The site on this periplasmic heavy metal sensor from Cytophagales poses a problem of mixed chemistry. Its helices expose leucine, valine and phenylalanine among charged side chains, so a binder that covers the apolar surface must also accommodate groups that are costly to remove from water.

The target sequence is: MKKSFIILALVSLSAASAHAQVPAPTAAMQAAVSSQTQRLTQELGLSADQQTRLRKVLLLTRQHMDADRAAHQGDPAGLQTAMAFDRAKSDELIRGVLTPAQYVRYQQNKAARIGQLHTVAH

The starting antibody Fv is: VH: QVQLVQSGAEVKKPGASVKVSCKAFGYTSDEISDHWVRQAPGQGLEWVGWIIDLLDLTNYAQKFQGRVTMTRDTSISTAYMELSRLRSDDTAVYYCARAEIMRSRFDIWGQGTMVTVSS VL: DIQMTQSPSSVSASVGDRVTIACRASESILRLLNWYQQRPGKAPQLLIYAASNLHSGVPSRFSGSGSGTDFTLTINSLQPEDFATYYCQQVKRSTWTFGGGTKLEIK

Backbone model:
Amino acid sequence: MKKSFIILALVSLSAASAHAQVPAPTAAMQAAVSSQTQRLTQELGLSADQQTRLRKVLLLTRQHMDADRAAHQGDPAGLQTAMAFDRAKSDELIRGVLTPAQYVRYQQNKAARIGQLHTVAH
Amino acid sequence: QVQLVQSGAEVKKPGASVKVSCKAFGYTSDEISDHWVRQAPGQGLEWVGWIIDLLDLTNYAQKFQGRVTMTRDTSISTAYMELSRLRSDDTAVYYCARAEIMRSRFDIWGQGTMVTVSS
Amino acid sequence: DIQMTQSPSSVSASVGDRVTIACRASESILRLLNWYQQRPGKAPQLLIYAASNLHSGVPSRFSGSGSGTDFTLTINSLQPEDFATYYCQQVKRSTWTFGGGTKLEIK
């Protein structure tokens, strides 16, 4: 056996993904994402290709938010920061899926919903 | 545990194209974004763009729009950046870097590829 | 695009000094800012993420602070190996941008 440089391996496994262990998608998450994707399709006129990409973004977002909740139990300030990061990243990915015109409408629809209701949280 | 190894230095004439590769070793996730950052001699870092293969999305800095194409070959864990219509001010070291899609930090960088554009 | 302004562009300091480097964003980026260290001839390395979190293996003499538009990297008790160029980077928008860099020279 050659003591190859492969040893690297193990290496510094430095938490290249300090949060790599996100939970697998649940059936409930997938159902919520499907419902959300359907609503946005109707509001924005999404193509089938956009729907496929959007579903992936929304699912990733929910998985990471759940992982952050689990990691920050008893740490409300840390959770607030992690959730703000998740929301900001999610919004930028959504911006990448949508056309500029669709993204403007998406933002307007979010603002209108927040303005009509209390917080959208939950 | 992830290591990024880039293709070797290139010397090109103005008007040509260059394609730089970035191969990942030890990779364990497909939820990644591959980024390209360049640095002209004696200058700062300049972001060129990213590709997220999982989402079939690319995003390029405005100044490179129309001249850069980023692709990935997942079967060999390799990302590519191709820059066309090269000019002398494209002379730089080109780095690839990886981030998890939902984590916005470059904790893994390639060694860099020097691209020299001269007559 | 969010413009990142970094100051000073260079600084000379002695071993043991405290050095502070500033970074300003053209609009609020919350805490979505990273700091990188680049030694001569090497690729950049992540130093601090999310404004204030030290990356694994980074010495505690490095610290980051700030939110919104104004951010600071501080190096306490400067060491010879800290001779490098430092870059901030916003990661709020997908068109990521870097500050112009601060070259730290040891006197």

Binder residues are marked HC for the heavy chain or LC for the light chain, unmarked residues belong to the target, and numbering runs sequentially along each chain. All structures and binding outcomes here are computed, and none is measured at the bench.

At the outset, HC Leu55, HC Leu57 and HC Ile101 cover a patch formed by Val57, Leu60, Leu93, Gly96 and Val97. HC Met102 lies against Thr61, His64 and Lys89, while LC Leu32 meets Phe85 and LC Ser94 hydrogen-bonds to Glu92. Each variant is built on, and compared with, the best design so far, called the working design.

HC L57M with LC L32F seems to leave predicted affinity intact. The methionine keeps the leucine's contact with Gly96 but trades Val97 for Leu93, while the new LC ring stays on Phe85 and reaches Ala88. The binder shifts, apparently exchanging one apolar fit for a comparable one, and neither swap is kept.

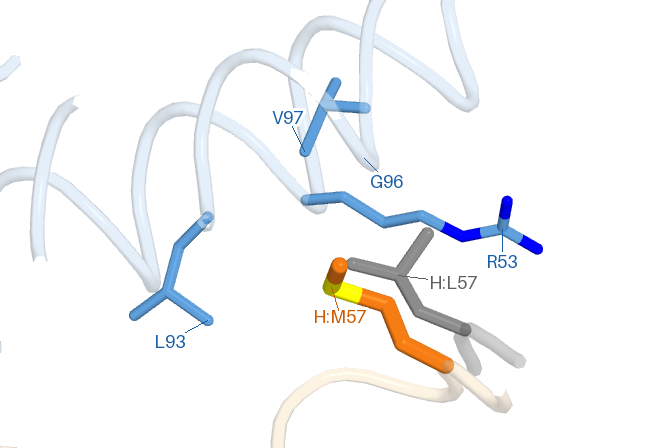
HC L57M beside Leu93, Gly96 and Val97, with the old side chain gray, the new one orange and target residues blue. Dashes in these pictures mark polar contacts in a single prediction; the text counts only contacts that most of the models share.

For HC M102T with HC R103Y, the computed binding outlook is strongly negative. The threonine hydrogen-bonds to His64 but lacks the methionine's reach to Thr61 and Lys89. The tyrosine also settles on His64, giving up the arginine's salt bridges to Asp68 and Asp86. Lost packing, lost charge pairing or both could be responsible.

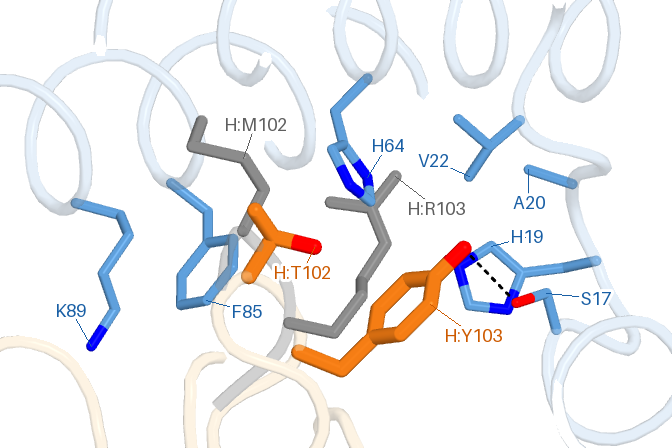
HC M102T and HC R103Y near His19, His64, Phe85 and Lys89.

The modelled verdict on HC S29F with HC R105Y is essentially unchanged binding. HC position 29 has no persistent partner in either form, and the tyrosine loses only the arginine's glancing contact with His19. Rings that do not engage the target presumably have little to offer, and the working design stands.

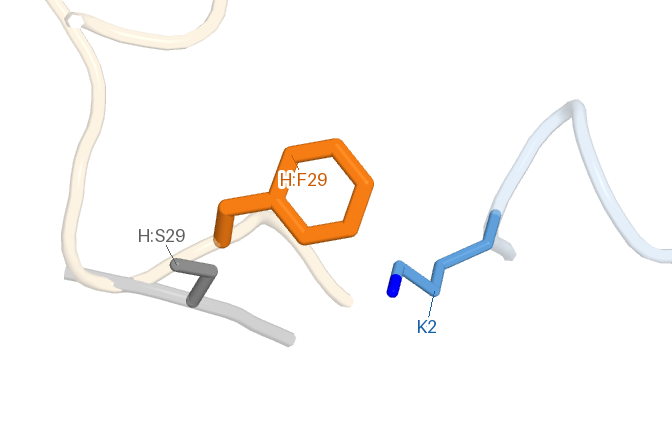
HC S29F and the target's Lys2, with the old binder superimposed on the new pose.

HC L57V alone seems to diminish predicted affinity. Leucine spans Gly96 and Val97, whereas valine touches only Gly96, and new contacts elsewhere in the repositioned complex do not compensate. Methionine also loses Val97 but finds Leu93 instead, which suggests that the short, branched valine lacks the reach this position needs.

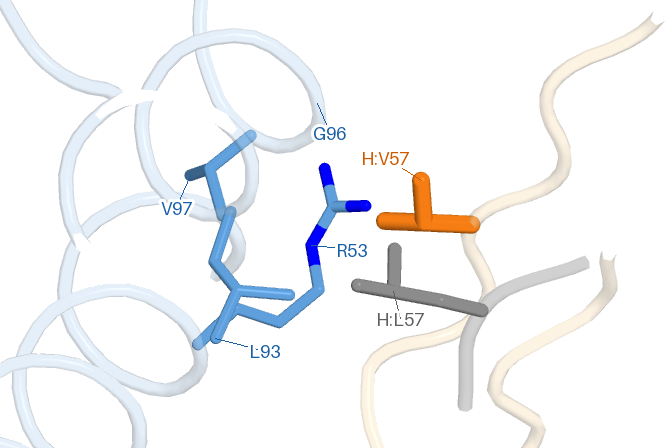
HC L57V with Arg53, Leu93, Gly96 and Val97.

With HC L54H and HC L55T, the predicted outlook for binding is sharply worse. In the working design, the backbone of HC Leu54 hydrogen-bonds to Lys56, and HC Leu55 rests against Lys56, Val57 and Leu93. The variant cannot be placed reliably on the target, so its contacts are unknown. Polar replacements plausibly suit this apolar patch poorly, though the effects of the two swaps cannot be separated.

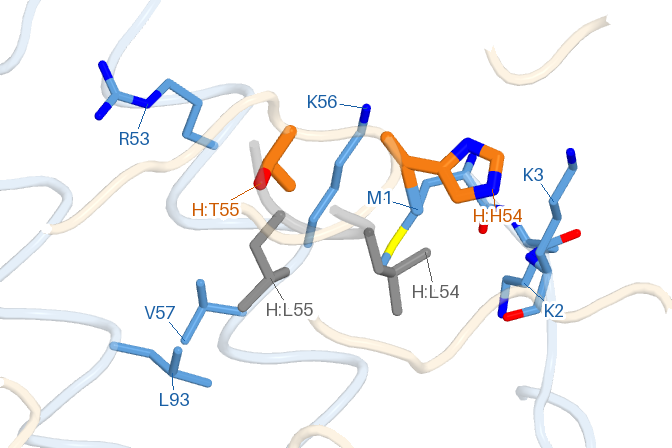
HC L54H and HC L55T shown with Arg53, Lys56, Val57 and Leu93.

The computed verdict on LC K92F is much the same binding. Lysine only grazes Glu92, and phenylalanine only grazes Ala88, so the position appears peripheral. The binder resettles, bringing HC Met102 onto Asp86 and LC Val91 onto Phe85, but the swap is not retained.

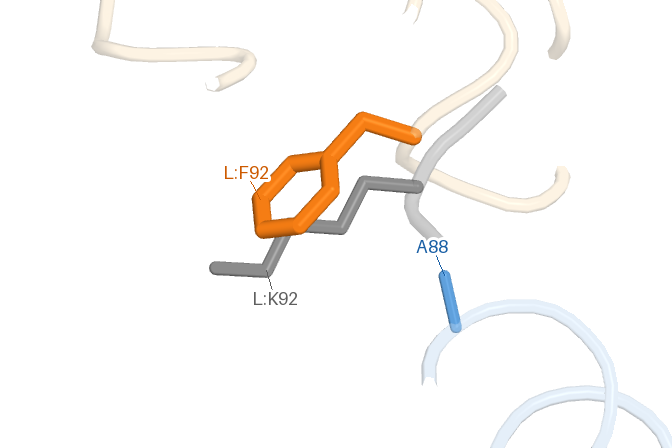
LC K92F beside Ala88.

HC L55F with LC T95P is predicted to enhance affinity. The phenylalanine preserves the leucine's contacts with Lys56, Val57 and Leu93, extends to Leu60 and gains a backbone hydrogen bond to Arg53. LC position 95 makes no lasting contact before or after, but proline could stiffen its loop, and in the adjusted pose LC Val91 forms a backbone hydrogen bond to Lys89. HC Asn59 also bonds to Glu92. Either fuller packing or loop shape could explain the gain, and both swaps enter the working design.

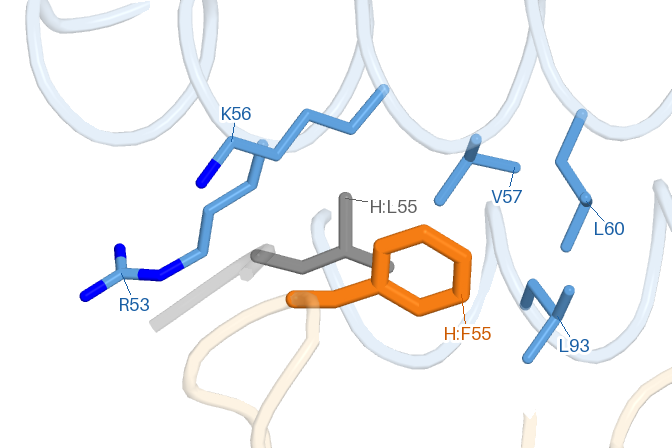
HC L55F among Arg53, Lys56, Val57, Leu60 and Leu93.

The binding outlook for LC V91Q is computed to be neutral. Glutamine loses the valine's backbone hydrogen bond and merely brushes Lys89. As the binder moves, HC Arg103 gains a salt bridge to Asp68 while HC Asp56 loses its own to Arg53. Such exchanges may roughly cancel, and valine stays.

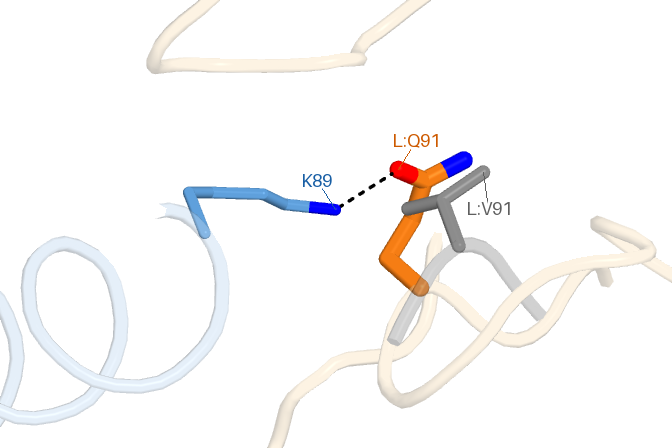
LC V91Q beside Lys89.

For HC R103T with LC R93V, the predicted verdict is unchanged binding. In the current working design HC Arg103 packs against and hydrogen-bonds to His19, whereas threonine just skims His64. The valine removes a positive charge from beside Arg95 but also gives up most of the packing there. Neither arginine appears essential in this setting, though opposing effects could be hidden, and the pair is set aside.

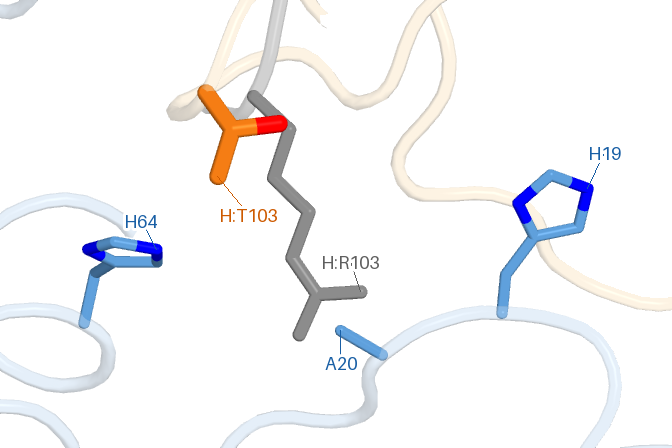
HC R103T with His19, Ala20 and His64.

HC L57W with HC R105W seems to lower modelled affinity. HC Trp57 contacts Leu93 and Gly96 where leucine touches Arg53, Gly96 and Val97, and HC Trp105 lightly meets Phe85 where arginine has no stable partner. The complex rearranges, breaking the HC Asp56 salt bridge to Arg53 and changing the hydrogen bonds around Glu92. Excess bulk at HC position 57 is a reasonable suspect, but the other tryptophan may contribute.

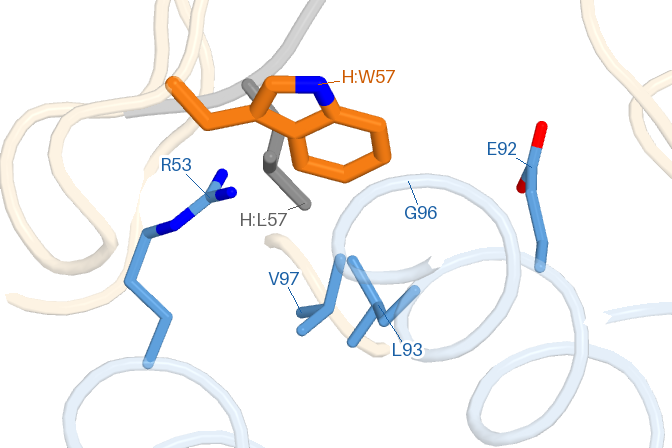
HC L57W near Arg53, Glu92, Leu93, Gly96 and Val97.

LC L30P with LC L32Q has a neutral predicted binding outlook. Proline forfeits only faint contacts with Ala84 and Ala88, and glutamine lies on Phe85 as leucine does. Since phenylalanine also makes that contact, LC position 32 appears permissive. The working design keeps both leucines.

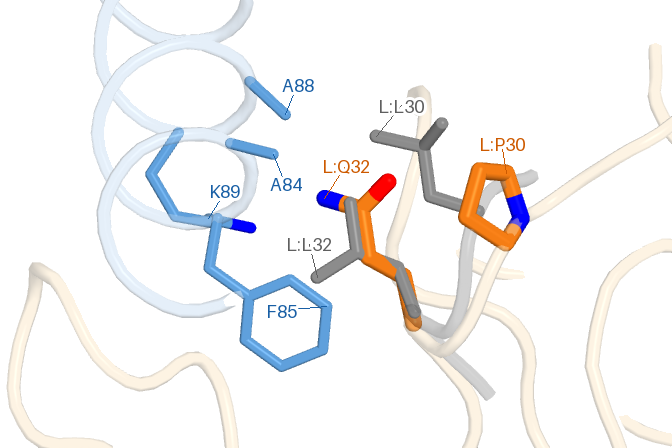
LC L30P and LC L32Q with Ala84, Phe85, Ala88 and Lys89.

The verdict on LC R93D is little change in computed binding. Aspartate turns a like-charge encounter with Arg95 into a salt bridge, which in isolation should be favorable. However, the binder moves, and backbone hydrogen bonds from HC Phe55 to Arg53 and from LC Ser94 to Glu92 disappear. These losses may offset the better charge pairing, and the swap is not carried forward.

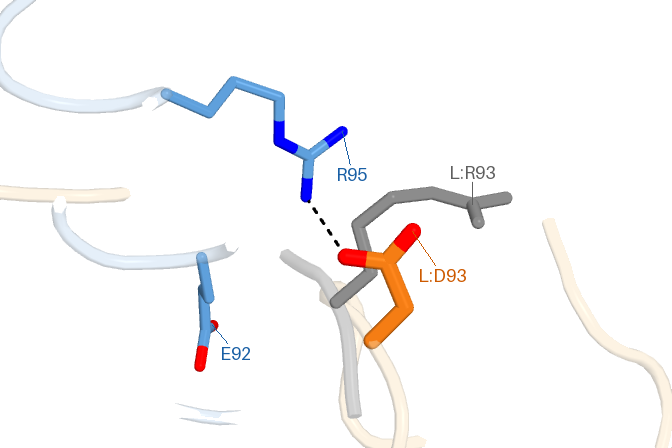
LC R93D beside Glu92 and Arg95.

LC R31T is expected to enhance affinity. Arginine lies against Phe85, whereas the smaller threonine scarcely reaches it or Thr81, so the local contacts do not explain the gain. Elsewhere, LC Leu32 now meets Lys89, HC Met102 meets Thr61 and HC Arg103 pairs with Asp68, although HC Asn59 releases Glu92. Removing a long, charged side chain may let the surrounding loops seat better. The swap joins the working design.

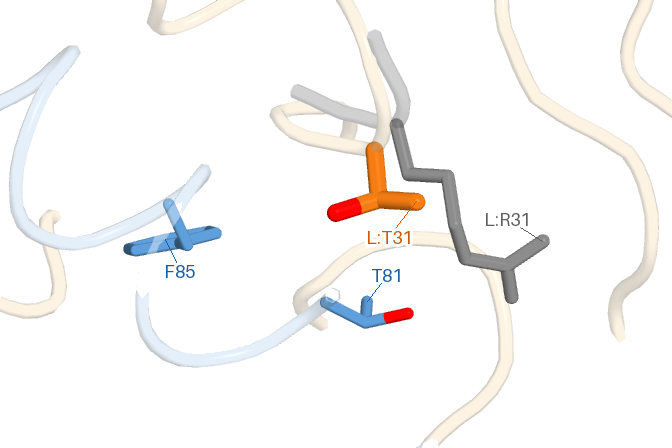
LC R31T with Thr81 and Phe85.

For HC E100N with LC S94T, the modelled binding outlook is positive. Asparagine abandons the glutamate's contacts with His19 and Ala20 and only brushes His64. The threonine retains the serine's backbone hydrogen bond to Glu92, while its hydroxyl bonds to Arg95 in place of Glu92. HC Glu31 gains a hydrogen bond to His64, HC Trp50 closes on Glu92 and HC Ser104 on Lys89, though the HC Asp56 salt bridge is lost. Closer engagement of the helices may outweigh the losses, but neither swap can be credited alone. Both are kept.

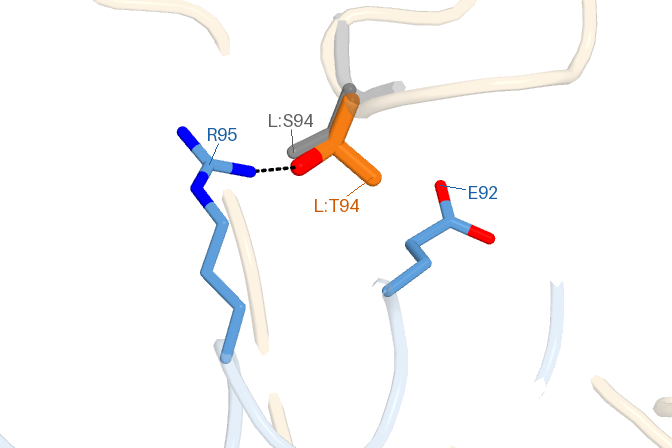
LC S94T beside Glu92 and Arg95.

The predicted verdict on HC F55L with HC T58I is unaltered binding. Leucine loses the ring's contact with Leu60 but keeps Lys56, Val57, Leu93 and the backbone bond to Arg53. HC Ile101 and HC Met102 also leave Leu60, and HC position 58 has no consistent contact in either form. Unless the isoleucine compensates indirectly, an aromatic ring at HC position 55 is dispensable here. Neither swap is adopted.

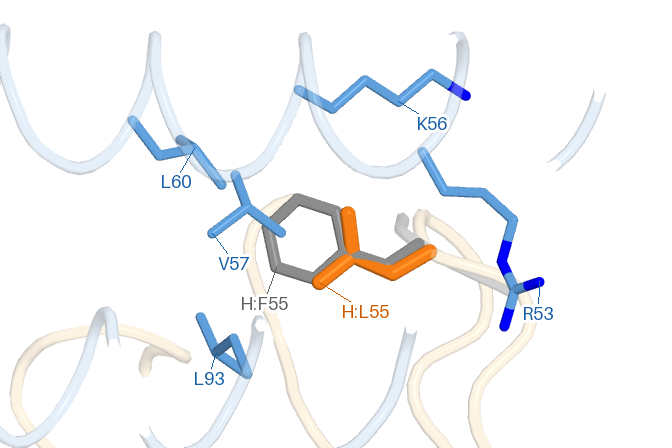
HC F55L among Arg53, Lys56, Val57, Leu60 and Leu93.

The best design overall carries HC L55F and E100N with LC R31T, S94T and T95P. Its interface is modelled with confidence, and it is predicted to bind far better than the start.

Its sequence is: VH: QVQLVQSGAEVKKPGASVKVSCKAFGYTSDEISDHWVRQAPGQGLEWVGWIIDLFDLTNYAQKFQGRVTMTRDTSISTAYMELSRLRSDDTAVYYCARANIMRSRFDIWGQGTMVTVSS VL: DIQMTQSPSSVSASVGDRVTIACRASESILTLLNWYQQRPGKAPQLLIYAASNLHSGVPSRFSGSGSGTDFTLTINSLQPEDFATYYCQQVKRTPWTFGGGTKLEIK

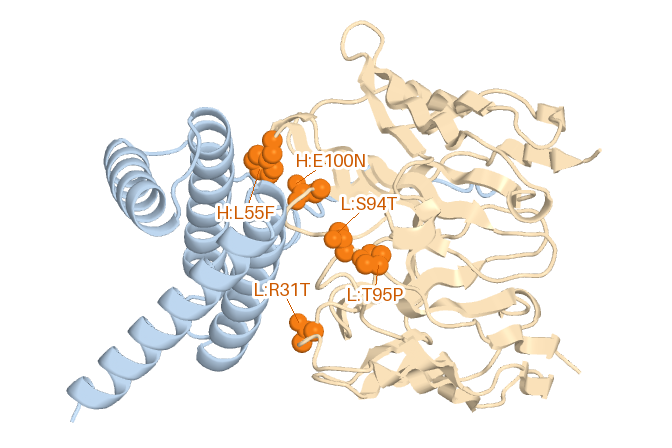
The final complex, with the target pale blue, the binder pale orange and side chains that differ from the start as orange spheres.

Taken together, the predictions favor apolar cover over the patch around Val57, Leu60, Leu93 and Val97. This comes from phenylalanine or leucine at HC position 55, leucine or methionine at HC position 57, and HC Ile101, with the long HC Met102 reaching on to His64 and Lys89. Beside this core, they favor hydrogen bonds to the target's polar groups: HC Glu31 to His64, HC Ser104 to Lys89, LC Trp96 to Glu92, and LC Thr94 to Glu92 and Arg95. Near Phe85, threonine is preferred to arginine at LC position 31, while LC position 32 accepts varied side chains.

The predictions disfavor shortening HC position 57 to valine and, on the evidence of paired swaps, polar residues at HC positions 54 and 55, tryptophans at HC positions 57 and 105, and threonine with tyrosine at HC positions 102 and 103. Adding peripheral rings or a salt bridge to Arg95 brings no clear gain in predicted binding.